# Nanobody design review: a Pseudomonadota transposase

The target was a Pseudomonadota protein annotated as "Transposase and inactivated derivatives", possibly a single domain of it.

Target sequence: MARLARVVIPGHPHHVTQRGNGRARTFFEDGDYALYRDLLAANCKAADVQVWAWCLMPNHVHLILVPSDPDGLRRALARVHRSYAGAIQARRKRTGHFWILR

Starting nanobody, numbered sequentially along the chain: QVQLQESGGGLVQAGGSLRLSCAASGITVSDARVAWYRQTPGKQRERIAIISTDGSTYYVDSVKGRFTISRDDAKNTMYLQMNSLIPEDTAVYYCNLREWDGFNYVDFWGRGTQVTVSS

Predicted starting complex, target first:
């Protein structure tokens, strides 16, 4: 699960981080970064979340996101991370948790 | 070229209902975040209802349970159903469409329609 501030304030920037389970790599090839970015853009648009900044590292991500409502960050992030993990785990023929749960 | 046309405003007695419409041309309602705002003189424009592109809705507490935002994608039109109106709902109501690519956005605004609620 992505780490969020305890209070989500619509219209304000929020720092979001997410790491791979067991400090494992989350990005394995250049196409994986592109896939994550495309999923981020599509799902943030769908939930009316503006993306101010993103930094994709081999085993974690840092994002600056601005939601329009108290639930938009959770909706967007859950969709991005679940879809990305599903695509990567299917390609690598692995099961279990891709992202750290906390 | 983008045009938003509000209609349905007017004078109504407290306790009454109104339905505001916003017809859009030059932009597709189903591809955008849709919202209604209102403004009273001397105050900042307040966003009171939104539908995110994913269909999720949000209302400010002052209208929750009384107002319903909706859209008709086939007619390229959005609506605000306003029930149980009170004098504090008196304002100019604006429809808003936001079009964006995940990082940048452009807001389009209607010209506004007056709603006046008499006691």
């Amino acid at each position: 699960m992505a780490r969020l501030a305890r209070v989500v304030i619509p219209g304000h920037p929020h720092h979001v981080t997410q790491r791979g389970n067991g400090r494992a790599r989350t990005f394995f090839e250049d196409g994986d970064y592109a896939l994550y970015r495309d999923l981020l853009a599509a799902n943030c648009k769908a939930a009316d979340v503006q993306v101010w900044a993103w930094c994709l590292m081999p085993n974690h991500v840092h994002l600056i996101l601005v939601p329009s409502d108290p639930d938009g960050l959770r909706r967007a992030l859950a969709r991005v991370h679940r879809s990305y993990a599903g695509a990567i785990q299917a390609r690598r023929k692995r099961t279990g948790h891709f992202w750290i749960l906390r | 070229q983008v045009q938003l046309q509000e209609s349905g405003g007017g004078l109504v007695q407290a306790g009454g209902s109104l339905r505001l419409s916003c017809a859009a041309s030059g932009i597709t309602v189903s591809d955008a975040r849709v919202a209604w705002y209102r403004q009273t003189p001397g105050k900042q424009r307040e966003r009171i209802a939104i539908i995110s592109t994913d269909g999720s809705t949000y209302y400010v507490d002052s209208v929750k349970g009384r107002f319903t935002i909706s859209r008709d994608d086939a007619k390229n039109t959005m609506y605000l159903q306003m029930n149980s109106l009170i004098p504090e709902d008196t304002a100019v109501y604006y429809c808003n469409l936001r079009e964006w690519d995940g990082f940048n956005y452009v807001d389009f605004w209607g010209r506004g329609t007056q709603v006046t609620v008499s006691s």

All structures and effects on binding described here came from a predictive model, not from experiments.

## 1. S52→E

Changing S52→E in the binder's CDR2 was predicted to diminish binding. The serine had lightly brushed target A46, A47, D48, D69 and R75, and the glutamate design could not be placed with confidence. An added negative charge near two aspartates may have been unfavorable. The starting design remained the baseline.

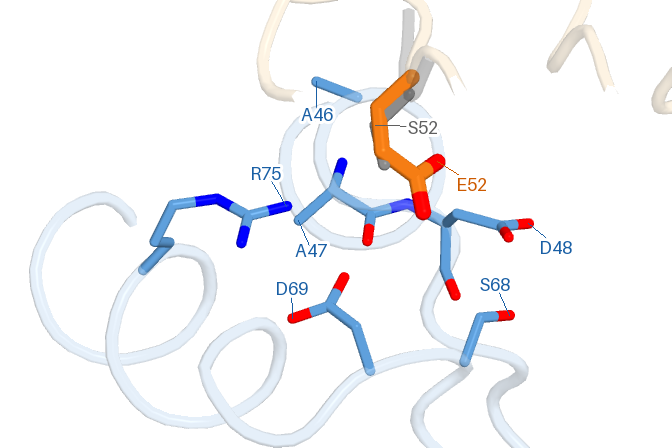
S52→E laid onto the earlier pose, with the old side chain gray, the new one orange, and target residues including D48, D69 and R75 blue. Throughout, dashed lines are the polar contacts of just the one model drawn; only those that persist from model to model count as bonds in the text.

## 2. R33→M and S52→T

With R33→M in CDR1 and S52→T in CDR2, predicted affinity fell, and neither change was kept. Binder R33 had formed a salt bridge with target D48, which neutral methionine could not reproduce. No reliable pose emerged, and the effects of the two changes could not be separated.

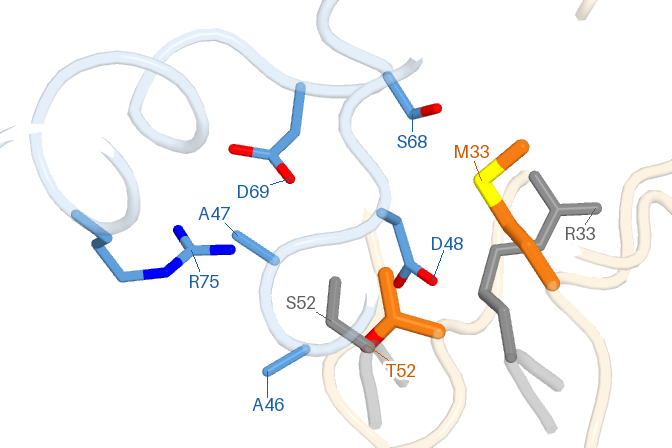
R33→M and S52→T beside target A47, D48, S68 and D69.

## 3. Y58→F

Y58→F in CDR2 left predicted binding essentially unchanged. The tyrosine had rested against target D69 and P70, whereas phenylalanine lay against D69, D71 and R75. Binder S52 also gained hydrogen bonds to target D69 and R75. The tyrosine hydroxyl appeared dispensable, but the baseline kept Y58.

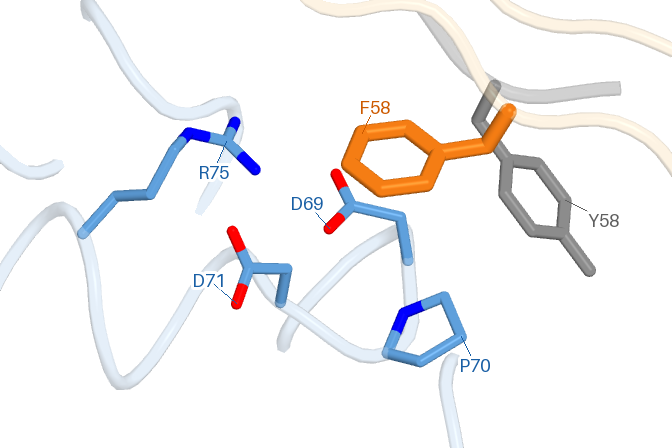
Y58→F with target D69, P70, D71 and R75.

## 4. R33→F and Y58→H

Combining R33→F with Y58→H reduced predicted binding, and both were dropped. The design had no dependable placement. Removing the charge that paired with target D48 was a plausible cause, although histidine might also have covered target D69 and P70 less well than tyrosine.

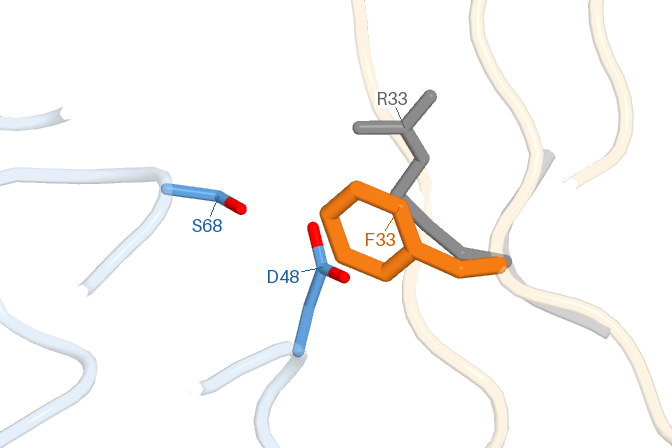
R33→F laid onto the earlier pose, near target D48 and S68.

## 5. D54→G

After D54→G in CDR2, predicted affinity fell, so D54 stayed. The aspartate had formed salt bridges with target R75 and R79, while touching A46 and sharing a backbone hydrogen bond with it. Glycine removed the charge and may have loosened the loop, either of which could explain why the pose became uncertain.

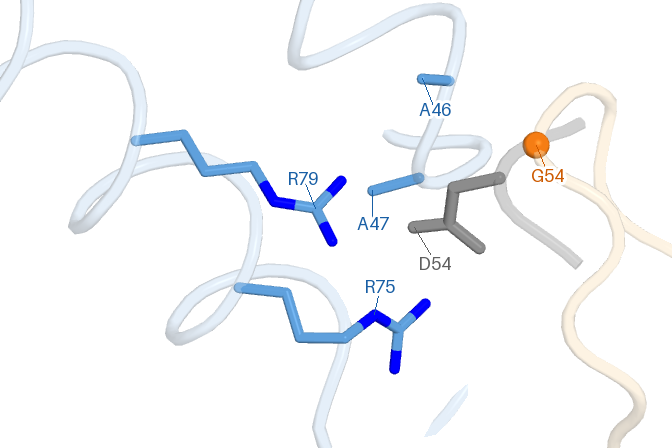
D54→G with target A46, A47, R75 and R79.

## 6. D54→Q and F103→I

D54→Q together with F103→I in CDR3 was predicted to diminish binding, and the baseline stood. Glutamine lacked the charge to pair with target R75 and R79, while isoleucine replaced a ring that had lain against target V51 and W54. No trustworthy complex was obtained, and either loss could have been responsible.

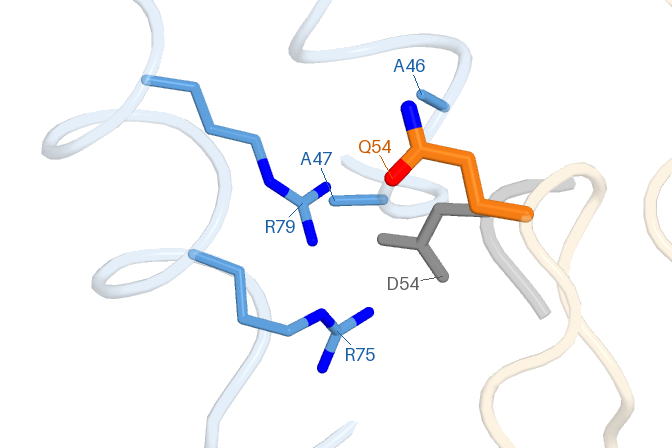
D54→Q laid onto the earlier pose, near target A46, R75 and R79.

## 7. W100→S

W100→S in CDR3 was predicted to boost binding greatly, and this design became the baseline. Tryptophan had spread across target C44, K45, D48, V49 and Q50. Serine instead made a backbone-mediated hydrogen bond with target K45, and binder D31 gained one too. The large indole may have fitted awkwardly despite its broad contact, so that removing it let the binder settle better.

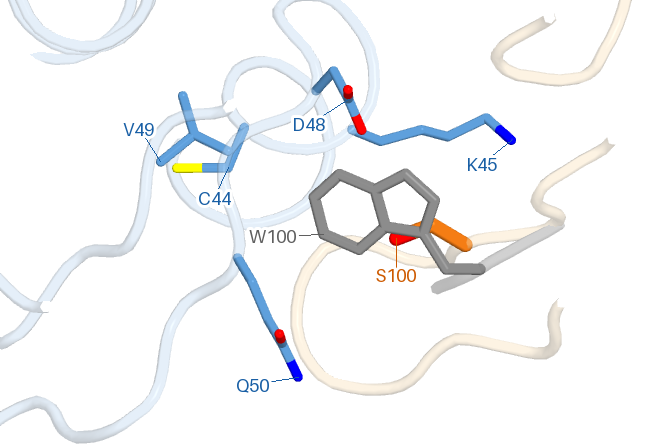
W100→S with target C44, K45, D48, V49 and Q50.

## 8. S52→H and D54→L

When S52→H was paired with D54→L, predicted affinity fell sharply, and both were discarded. The serine had sat against target A47, and the aspartate had paired with target R75 and R79. The new pose was unresolved. Loss of those salt bridges was a reasonable explanation given design 5, though histidine may have added crowding.

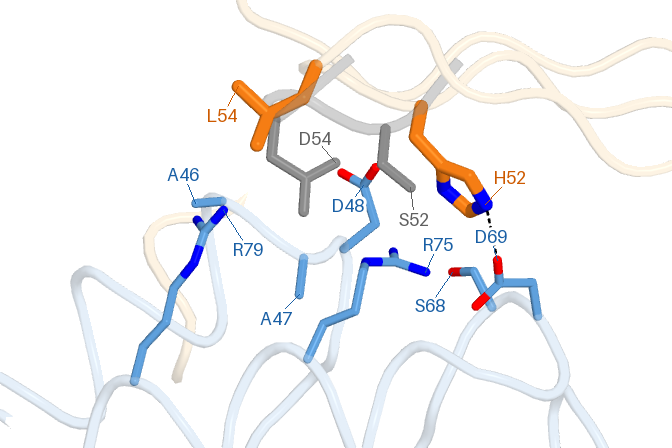
S52→H and D54→L among target A46, A47, D69, R75 and R79.

## 9. S52→K

With S52→K, predicted binding was about the same, and serine was retained. Lysine lay along target A47 and D48, hydrogen-bonded to the A47 backbone and formed a salt bridge with D69. However, it also approached the positive charge of target R75, and binder T53 lost its packing and backbone hydrogen bond with target A46. These gains and costs may have cancelled.

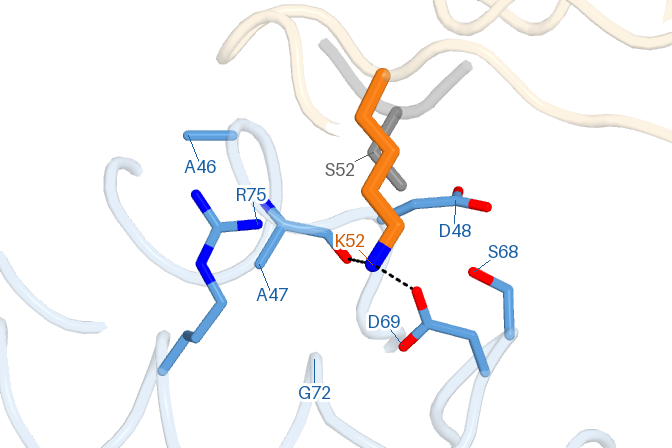
S52→K with target A46, A47, D48, D69 and R75.

## 10. S52→I

S52→I greatly reduced predicted binding and was not kept. Serine had fitted against target A47, but the isoleucine design found no convincing pose. Since the longer lysine had been tolerated, size alone was an unlikely cause. A nonpolar side chain branching close to the backbone probably suited this charged neighborhood poorly.

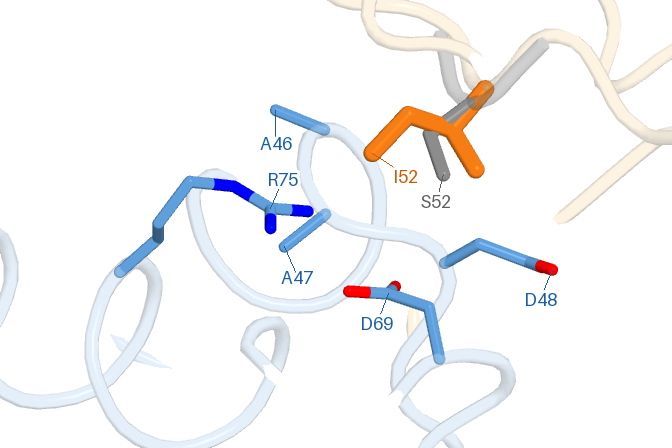
S52→I beside target A47, D48, D69 and R75.

## 11. T53→L

With T53→L in CDR2, predicted affinity rose, and leucine joined S100 in the baseline. It preserved threonine's contact and backbone hydrogen bond with target A46 while also reaching K45. Packing against the hydrocarbon part of that lysine may have outweighed the loss of the hydrogen bonds from binder D31 and S100 to the same residue.

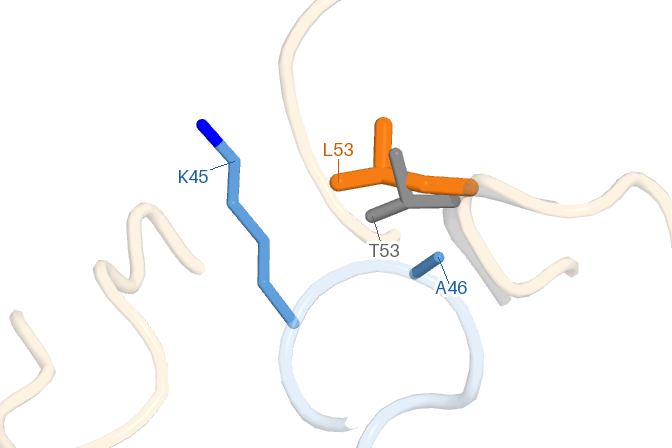
T53→L with target K45 and A46.

## 12. L53→W

L53→W was predicted to diminish binding severely, so leucine stayed. Tryptophan touched target K45, A46 and D48 but lost the backbone hydrogen bond with A46, and the one between binder G102 and target V51 also disappeared. Binder R98 gained a salt bridge with target D48, and binder S100 regained its bond to target K45. The bulky ring may have shifted the loops at a cost these gains could not offset.

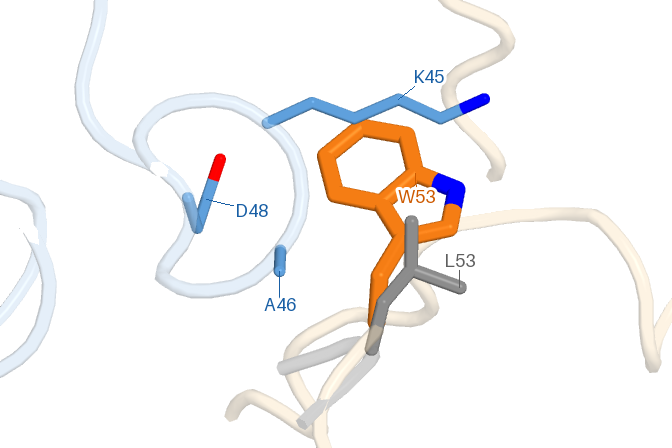
L53→W with target K45, A46 and D48.

## 13. D101→Q

D101→Q in CDR3 made no appreciable difference to predicted binding and was not adopted. The aspartate had only grazed target A41 and K45, and glutamine made no consistent contact. Binder S100 gained contacts with target K45, and binder F103 with target L40, while binder G102 lost its backbone bond to target V51. The side chain at 101 seemed to contribute little.

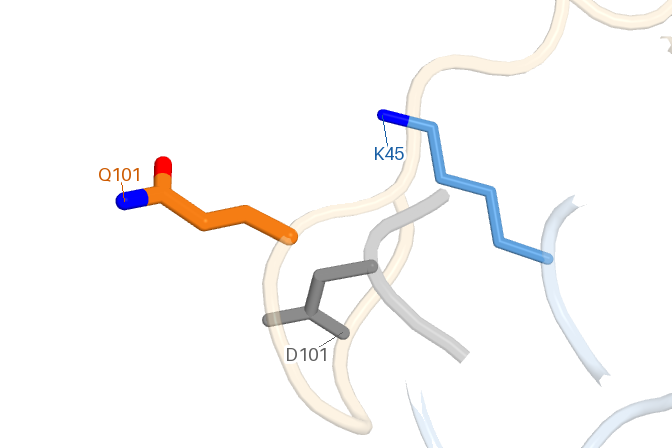
D101→Q near target K45.

## 14. T57→I

After T57→I in CDR2, predicted affinity held roughly level, and the baseline kept threonine. Neither side chain engaged the target steadily. Binder F103 lost contact with target R37, with no evident penalty.

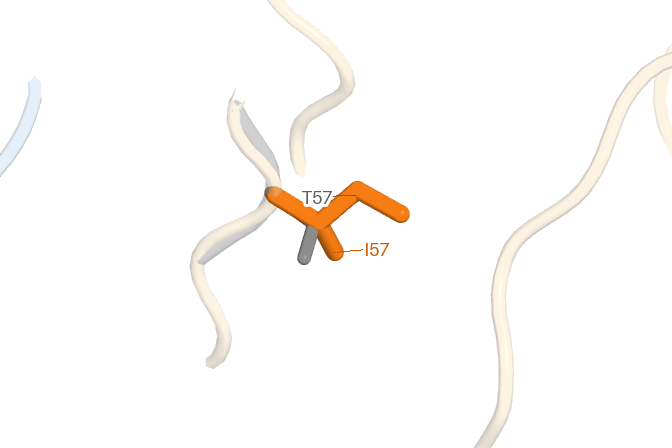
T57→I, with no target residue close enough to be drawn.

## 15. L53→F

L53→F caused a steep fall in predicted affinity and was set aside. Phenylalanine retained leucine's contacts with target K45 and A46, including the backbone hydrogen bond. Binder R98, S100 and Y105 even gained polar contacts, while binder D54 lost only its packing against target R79. The contacts did not explain so large a drop, but together with design 12 it suggested that aromatic rings fitted poorly here.

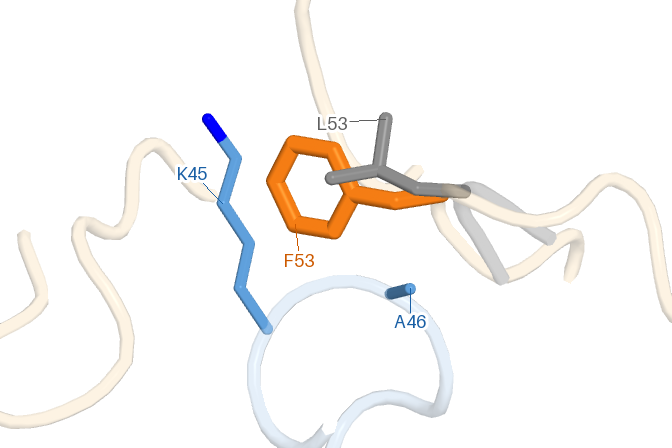
L53→F with target K45 and A46.

## 16. R33→K

With R33→K, predicted binding was strongly reduced, and arginine remained. Both side chains lay against target D48 and formed a salt bridge with it, so the contacts left the difference unexplained. Arginine's longer reach or flat guanidinium group may have mattered beyond its charge.

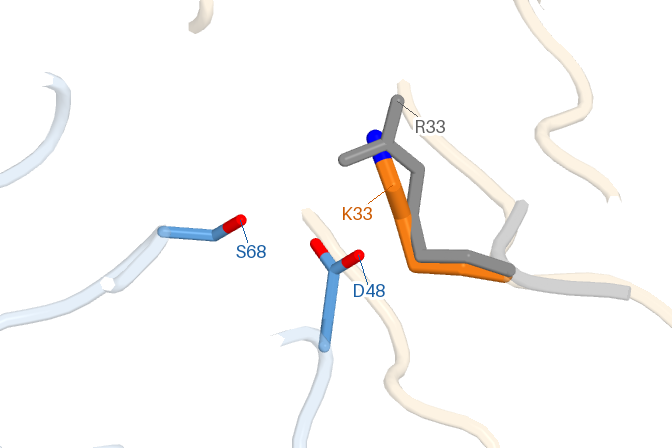
R33→K beside target D48 and S68.

## 17. S100→Y and V106→T

Together, S100→Y and V106→T in CDR3 improved predicted binding, and both entered the baseline. Serine had by then been hydrogen-bonding to target Q50, whereas tyrosine lay against K45 and D48 and hydrogen-bonded to D48. Neither residue at 106 made lasting contact. Binder R98 gained a salt bridge with target D48, binder F103 reached target L40, and binder Y105 hydrogen-bonded to target Q50, although binder G102 lost its backbone bond to target V51.

Tyrosine may have offered useful packing and a polar tip without tryptophan's width. Neither change was tried alone, however, so the gain belonged to the pair.

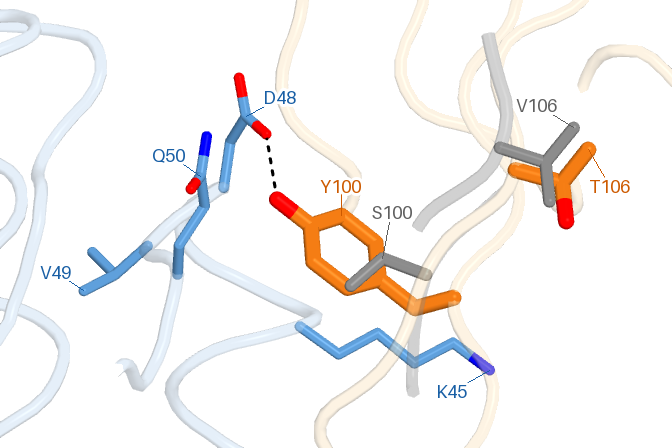
S100→Y and V106→T with target K45, D48, V49 and Q50.

## 18. T57→I

On the updated baseline, T57→I left predicted binding effectively unchanged and was not carried forward. As before, neither threonine nor isoleucine held any steady contact with the target, consistent with a position outside the interface.

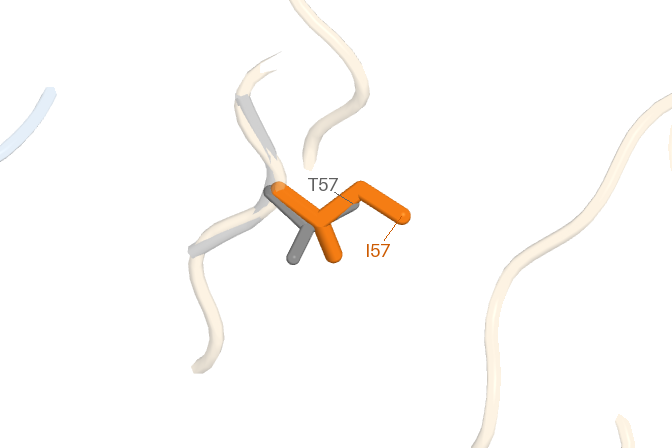
T57→I, with no target residue within drawing distance.

## The final design and what the predictions favored

Design 17 was the best overall, with a confidently modelled interface and predicted binding far better than at the start. Its net changes were T53→L, W100→Y (by way of serine) and V106→T.

Final sequence: QVQLQESGGGLVQAGGSLRLSCAASGITVSDARVAWYRQTPGKQRERIAIISLDGSTYYVDSVKGRFTISRDDAKNTMYLQMNSLIPEDTAVYYCNLREYDGFNYTDFWGRGTQVTVSS

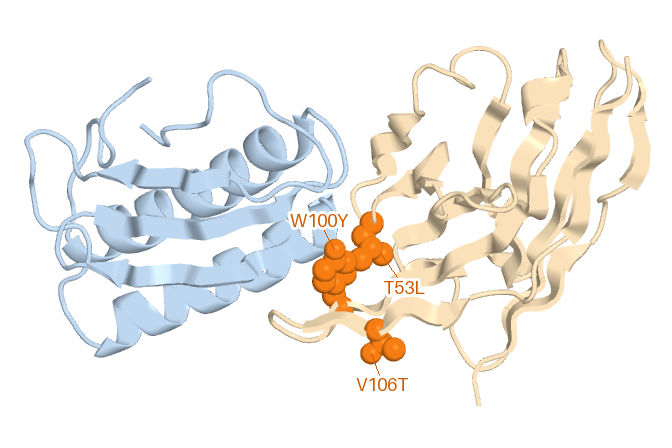
The whole final complex, with the target pale blue, the binder pale orange and side chains that differ from the start as orange spheres.

The predictions favored a binder that surrounded the target's K45 to D48 stretch and matched the nearby charges. That meant arginine at binder position 33 facing target D48, joined in the final design by binder R98. It also meant aspartate at 54, pairing with target R75 and R79. Leucine was preferred at 53, where it covered target K45 and A46 and preserved the backbone hydrogen bond.

In CDR3, serine at 100 was far preferable to tryptophan, and tyrosine accompanied by T106 was better still. Binder F103 supplied an aromatic ring to the largely hydrophobic patch around target L40, A41, V51 and W54, though it was never changed alone. Binder Y105 met target Q50, and binder R47 and I50 met target S68, all untested. Either tyrosine or phenylalanine served at binder position 58 beside target D69, and either serine or lysine at 52.

The predictions argued against removing the charge at binder position 54, replacing R33 even with lysine, placing glutamate or isoleucine at 52, or putting phenylalanine or tryptophan at 53. The changes tried at 57 and 101 offered little, and added contacts alone were a poor guide to predicted affinity.